# Mutating a nanobody against citrate lyase acyl carrier protein

The target is the citrate lyase acyl carrier protein of Enterobacterales, or possibly one domain of it. The site spans a strand, neighbouring loops and a helical face.

Target sequence: MTIKKGHAGTLESNDIMIFVEEKSSGFGIQIELSSIVEAQFGNAIRRTLAEEAVKAGFPDIYIKAVDKGALDCTIRARMETAIERAVSAALEER

Starting nanobody: QVQLQESGGGLVQAGSSLRLACAATGSSGIFDFMGWYRQAPGKQRGMVAIISDDGDENYADSVKGRFTISRDNAKNTVYLQMNSLKPEDTATYYCHALLEIDGGTIWRLYAYWGQGTQVTVSS

Structure prediction before any mutation:
């Protein structure tokens, strides 16, 4: 059994640092978000992260994100990269 | 208690069409995401198509242009229209749904799965 983990992004302004870990079937999606704009955009950021996970075929996933004001397009790009790295790391470790 | 029930699977020849349906019962709300996954013997389960509660559709590359997902929120049902079927589409197709449930200290979408319906495409 290989646990897929990955990360992307930075803690710089206008970026988001994202960590992902694949979970067992039935877990669903769990998101731990820290964002400088959480009051206004926390739900939108969580929705975007969940959308990318589902689109990539990871319906059971833990996501930890630290957002420093990233645009939606940046959030999507970082999440895609974190997932790609998780998949690549699992394949390399086999 | 949320339950998902698939229907519409079967054995067909290549080039044929099938329409899958998945009806959800026991939900107090509209699912944030509904969709279809499939698993062939010896392979991992993979996403086929998803549709959000606001109608955004996403497809696996292997089915784009051939499969169409839709949902009827009044019936709590998601559909998958599968056209130009190929032997490579042979799999068990699982209905999947994600629903946010209030009351947790950590934000979470809860996962629900159907039991699966077999689609077999012969050449």
């Amino acid at each position: 059994m290989t646990i897929k983990k990955g990360h992307a992004g930075t803690l710089e302004s206008n970026d988001i640092m994202i960590f992902v870990e694949e979970k067992s079937s039935g877990f669903g999606i769990q998101i731990e978000l820290s964002s400088i704009v959480e009051a206004q955009f926390g739900n939108a950021i969580r929705r975007t992260l969940a959308e990318e996970a589902v689109k990539a075929g990871f319906p059971d996933i833990y996501i930890k994100a630290v957002d420093k004001g990233a645009l939606d397009c940046t959030i999507r790009a970082r999440m895609e990269t974190a997932i790609e790295r998780a998949v690549s790391a699992a394949l390399e470790e086999r | 208690q949320v339950q998902l029930q698939e229907s519409g699977g079967g054995l067909v020849q290549a080039g044929s069409s099938l329409r899958l349906a998945c009806a959800a019962t026991g939900s107090s709300g509209i699912f944030d995401f509904m969709g279809w996954y499939r698993q062939a013997p010896g392979k991992q389960r993979g996403m086929v198509a998803i549709i959000s509660d606001d109608g955004d559709e996403n497809y696996a590359d292997s089915v784009k242009g051939r499969f169409t997902i839709s949902r009827d929120n009044a019936k709590n049902t998601v559909y998958l229209q599968m056209n130009s079927l190929k032997p490579e589409d042979t799999a068990t197709y699982y209905c999947h749904a994600l629903l946010e449930i209030d009351g947790g200290t950590i934000w979470r979408l809860y996962a629900y799965w159907g039991q699966g319906t077999q689609v077999t495409v012969s050449s």

Each chain is numbered sequentially, without an antibody numbering scheme, and residues belong to the nanobody unless assigned to the target. Every structure and binding outcome here is computed, not measured.

## L98D

What does aspartate do at this CDR3 position? It is predicted to diminish binding sharply. L98 rests against target I29, whereas the variant yields no reliable bound arrangement, probably because burying a charge beside a hydrocarbon side chain is costly.

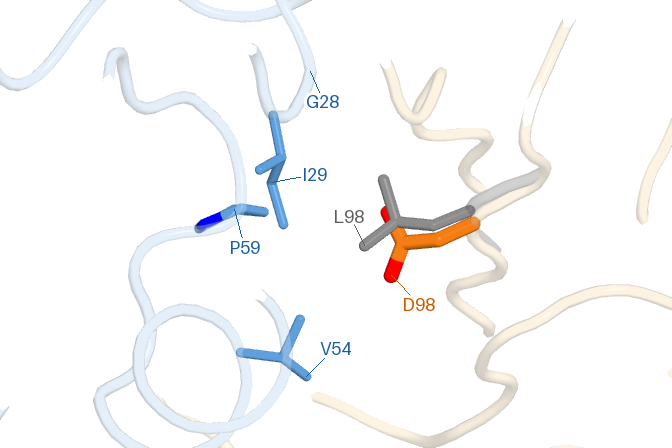
L98D near target G28, I29, V54 and P59, with the old side chain gray, the new one orange and target residues blue. Throughout, dashed lines are the polar contacts of just the one model drawn; some don't hold up in repeat predictions, and the text doesn't count them.

## N58G

What follows from removing this CDR2 side chain? Predicted binding holds about level. N58 touches target K55 and glycine has no lasting contact, so that touch seems to contribute little.

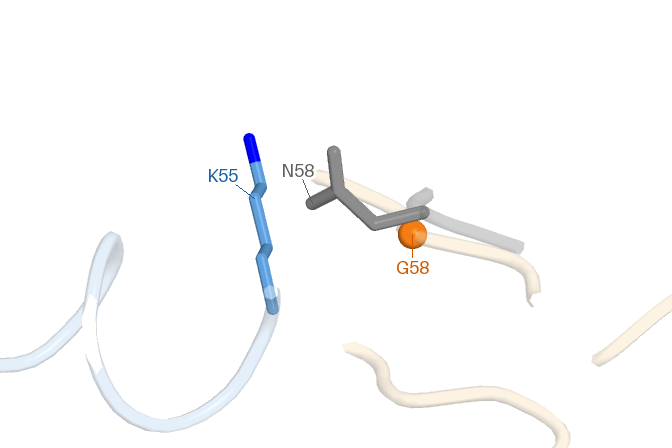
N58G beside target K55.

## N58H and W107Y

How do histidine in CDR2 and a smaller aromatic in CDR3 fare? Together they are predicted to boost binding, and this variant becomes the current lead. H58 still meets target K55. Y107 keeps the backbone hydrogen bond to target I31 and the packing against target I31 and R46, but gives up target A50. These contacts explain no gain, and neither mutation can be credited alone.

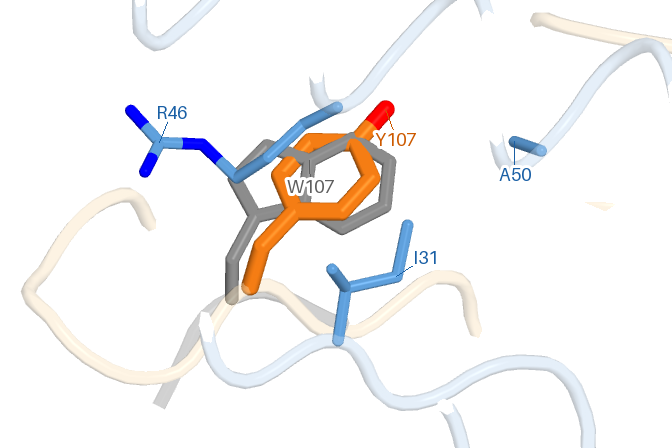
W107Y with target I31, R46 and A50.

## H96V and I106W

What comes of shrinking one CDR3 residue and enlarging another? The pair is predicted to diminish binding. V96 loses histidine's faint touch on target P59, while W106 covers target Q30 and E32 as isoleucine does. New contacts appear, including a salt bridge from D32 to target R47, but F33 leaves that arginine and A111 leaves target G26. The rearrangement may cost more than it returns.

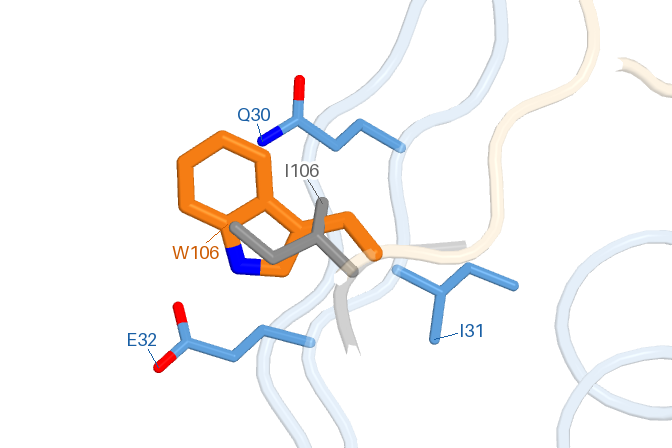
I106W with target Q30, I31 and E32.

## D56K

What does reversing this CDR2 charge do? It is predicted to boost binding, so K56 joins the current lead. D56 sits near the like charge of target E51, and lysine turns that repulsion into a salt bridge. The benefit apparently outweighs lysine's closeness to the positive target R76.

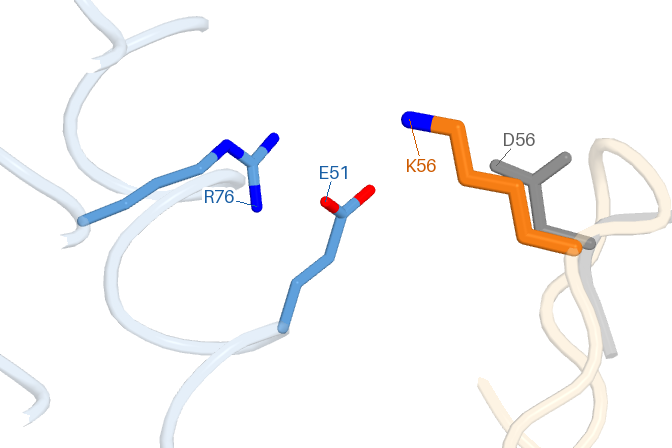
D56K with target E51 and R76.

## D53M and Y107V

How do aliphatic residues fare at these CDR2 and CDR3 positions? Binding is predicted to diminish greatly. M53 cannot form aspartate's salt bridge to target R47. V107 keeps its backbone bond and its contact with target R46, but no longer packs against target I31. F33 also slips off target R47. Either mutation could be responsible.

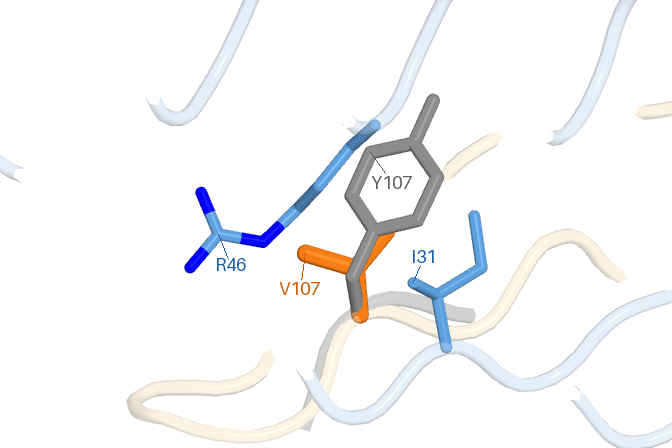
Y107V with target I31 and R46.

## R108V and A111P

What happens with valine and proline in CDR3? They are predicted to boost binding, and both enter the current lead. V108 retains target Q30 but drops arginine's packing and hydrogen bond with target F27. Where alanine reaches only target G26, P111 lies along G26, F27 and G28. Proline may suit this glycine-rich stretch and stiffen CDR3, though its share of the gain is not isolated.

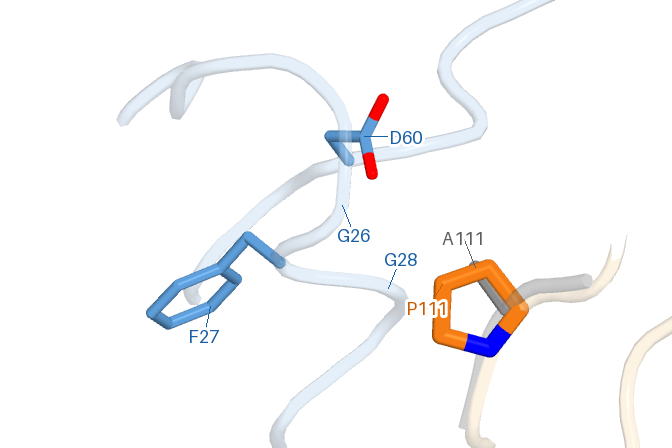
A111P with target G26, F27, G28 and D60.

## F33Y

Does adding a hydroxyl to this CDR1 ring matter? Predicted binding is essentially unchanged, and the current lead keeps F33. Phenylalanine touches target R47, A50, E51 and V54, while tyrosine touches only V54. The contacts do not explain why that loss is tolerated.

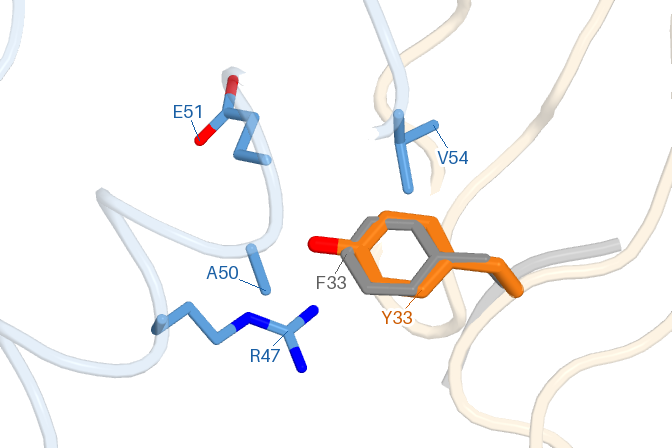
F33Y with target R47, A50, E51 and V54.

## Y110A

What does trimming this CDR3 ring do? The prediction shows no real change in binding. Neither residue makes a persistent target contact, so the ring appears dispensable at the interface.

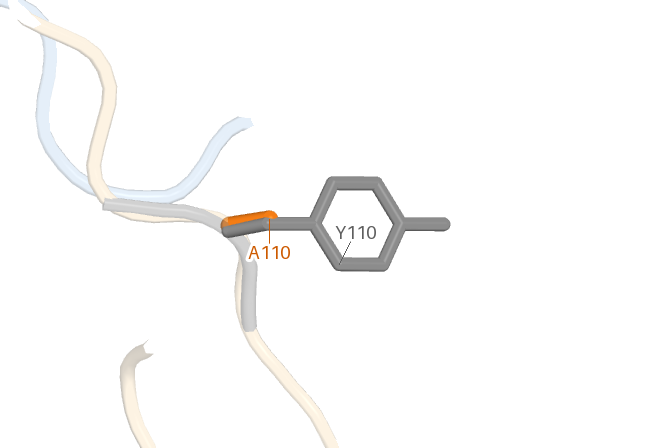
Y110A, with no target residue near enough to draw.

## F33Y and G104P

How does the CDR1 tyrosine combine with a CDR3 proline? This variant is predicted to diminish binding. Y33 again keeps only target V54, and position 104 has no stable contact before or after. Since F33Y alone is neutral, proline or the combination is the likely cause, perhaps by restricting a bend that glycine allows.

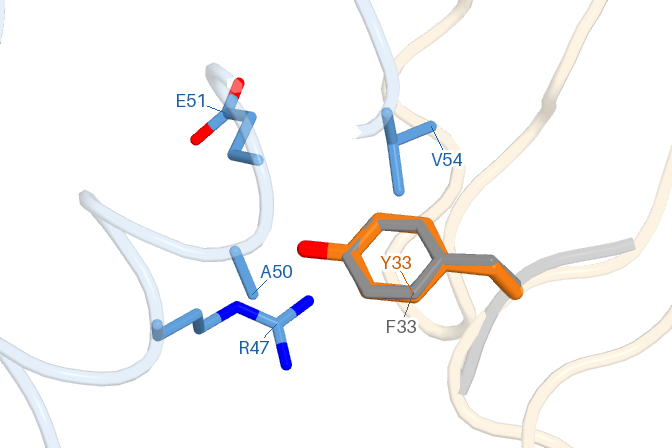
F33Y with target R47, A50, E51 and V54.

## L98I and P111S

What about isoleucine and serine in CDR3? Together they are predicted to diminish binding steeply. Leucine's packing on target I29 gives way to glancing contacts with target I29, V54 and P59. S111 hydrogen-bonds to the backbone of target P59 but abandons target G26 through G28, and D54 loses its salt bridge to target R47. A looser fit at either position may contribute.

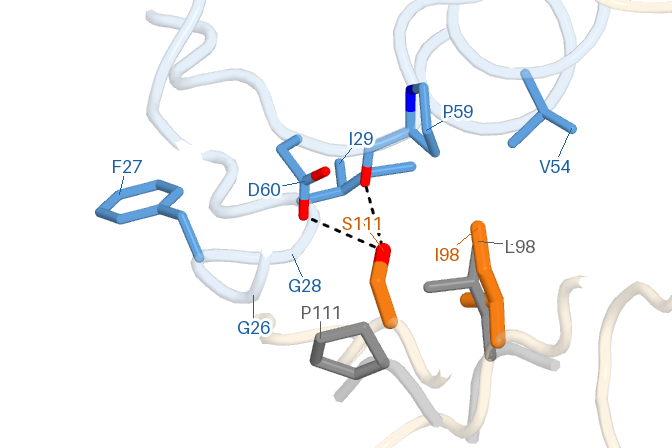
P111S and L98I with target G26 through I29, V54, P59 and D60.

## D102P and V108Y

How does CDR3 respond to this proline and tyrosine? Predicted binding stays much the same. Position 102 remains without a regular target partner, and Y108 meets target Q30 just as valine does, so the larger ring seems to add little.

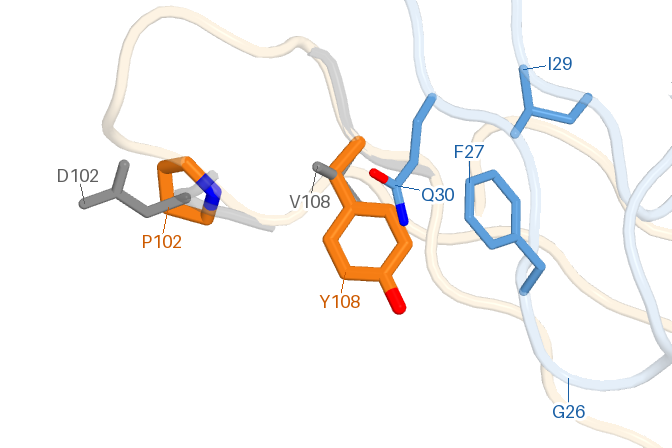
V108Y and D102P, with target G26, F27, I29 and Q30.

## L109F and P111D

What do a ring and an acid do in CDR3? A large drop follows: they are predicted to diminish binding severely. F109 keeps leucine's backbone bond and packing with target I29, adding target I31 and A50. D111 hydrogen-bonds to the backbone of target G28 but loses target G26 and F27 and approaches the negative target D60. Repulsion there, or crowding by F109, could explain the result.

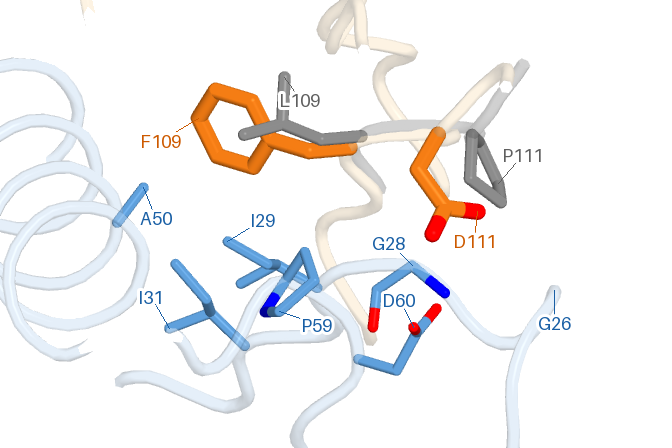
L109F and P111D with target G26, G28, I29, I31, A50, P59 and D60.

## E57P

What is the effect of proline in CDR2? Binding is predicted to be about the same. Neither residue engages the target consistently. D54 loses its salt bridge to target R47, which suggests that this bridge is not essential.

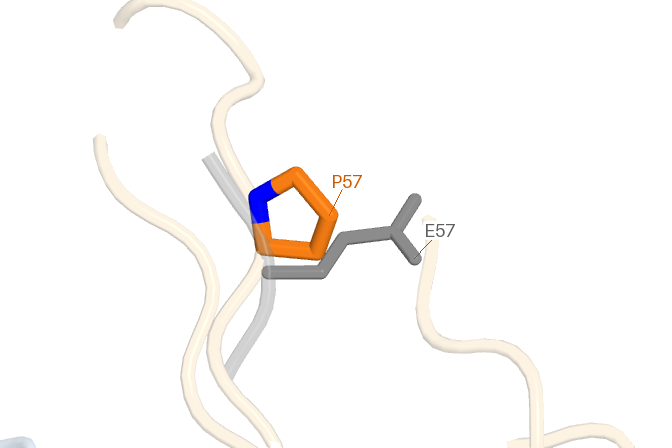
E57P, with no target residue close enough to show.

## S52W and V108W

How do tryptophans in CDR2 and CDR3 fare? They are predicted to diminish binding heavily. Serine only brushes target R47, while W52 presses against target R47, A50 and E51. W108 keeps target Q30 and hydrogen-bonds to the backbone of target F27. However, F33 loses target R47, L98 loses target I29 and framework M47 loses target G57. The added bulk plausibly displaces established packing.

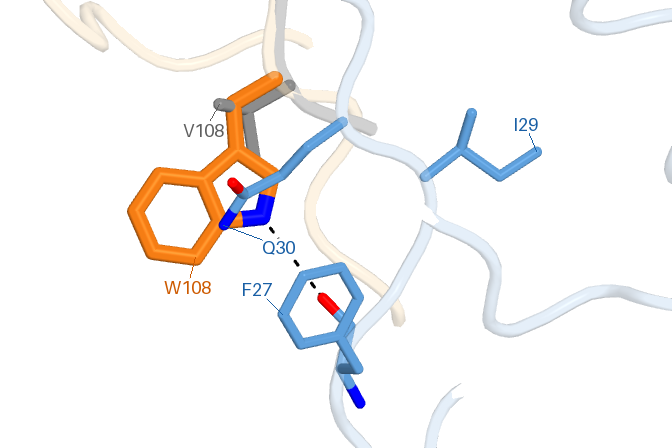
V108W with target F27, I29 and Q30.

## D32N and V108R

What happens with an amide in CDR1 and arginine back in CDR3? The combination is predicted to diminish binding. R108 keeps target Q30 and regains its hydrogen bond to the backbone of target F27. N32 lacks aspartate's slight contact with target R47, and F33 loses that arginine too. Weaker engagement of target R47 may matter, but the two mutations are not separated.

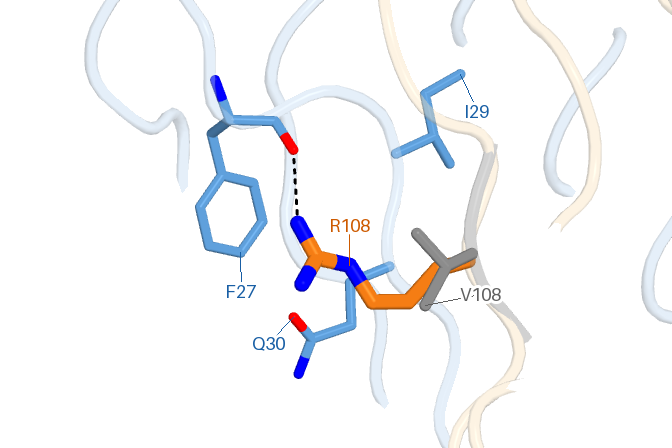
V108R with target F27, I29 and Q30.

## D53N

What does neutralizing this CDR2 acid do? It leaves predicted binding roughly where it is, and the current lead stands. A hydrogen bond replaces the salt bridge to target R47, suggesting that a polar partner suffices while D54 supplies a nearby charge.

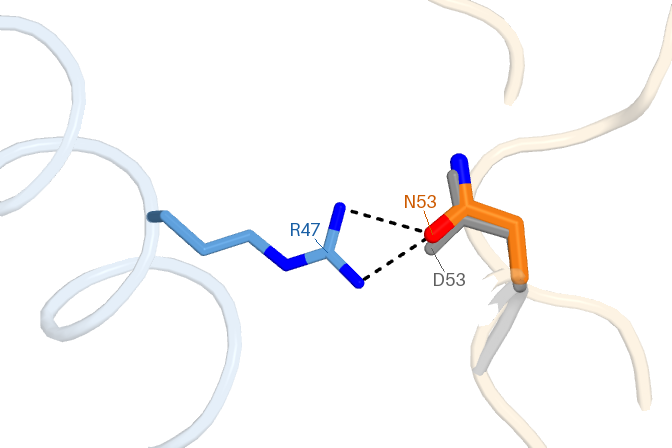
D53N with target R47.

## The best design

The best design carries D56K, N58H, W107Y, R108V and A111P. Its interface is modelled confidently, and it is predicted to bind far better than the starting nanobody.

Its sequence: QVQLQESGGGLVQAGSSLRLACAATGSSGIFDFMGWYRQAPGKQRGMVAIISDDGKEHYADSVKGRFTISRDNAKNTVYLQMNSLKPEDTATYYCHALLEIDGGTIYVLYPYWGQGTQVTVSS

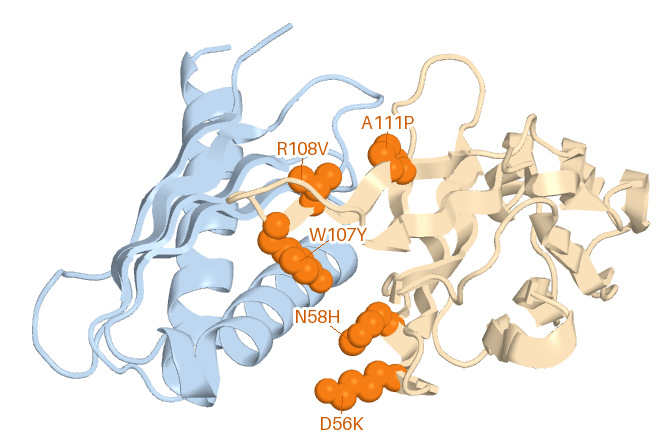
The whole final complex, with the target pale blue, the binder pale orange and the side chains that differ from the start as orange spheres.

## What this target wants

The predictions favor a CDR3 that pairs with the target strand, through backbone bonds from positions 107 and 109 to target I31 and I29. Around that pairing they favor leucines at 98 and 109 against target I29, tyrosine at 107 against target I31 and R46, and proline at 111 along target G26 through G28. Much of this evidence comes from paired mutations.

On the helix, they favor lysine at 56 opposite target E51, the one gain traced to a single mutation. An acid or amide at 53 suits target R47, and an aromatic ring at 33 covers target V54. Positions 57, 58, 102 and 110 appear tolerant, and 108 accepts valine or tyrosine.

The predictions argue against aspartate at 98 or 56. Less certainly, since each comes with a second mutation, they disfavor an acid at 111 near target D60, a bulky ring at 52, methionine at 53, valine at 107 and proline at 104.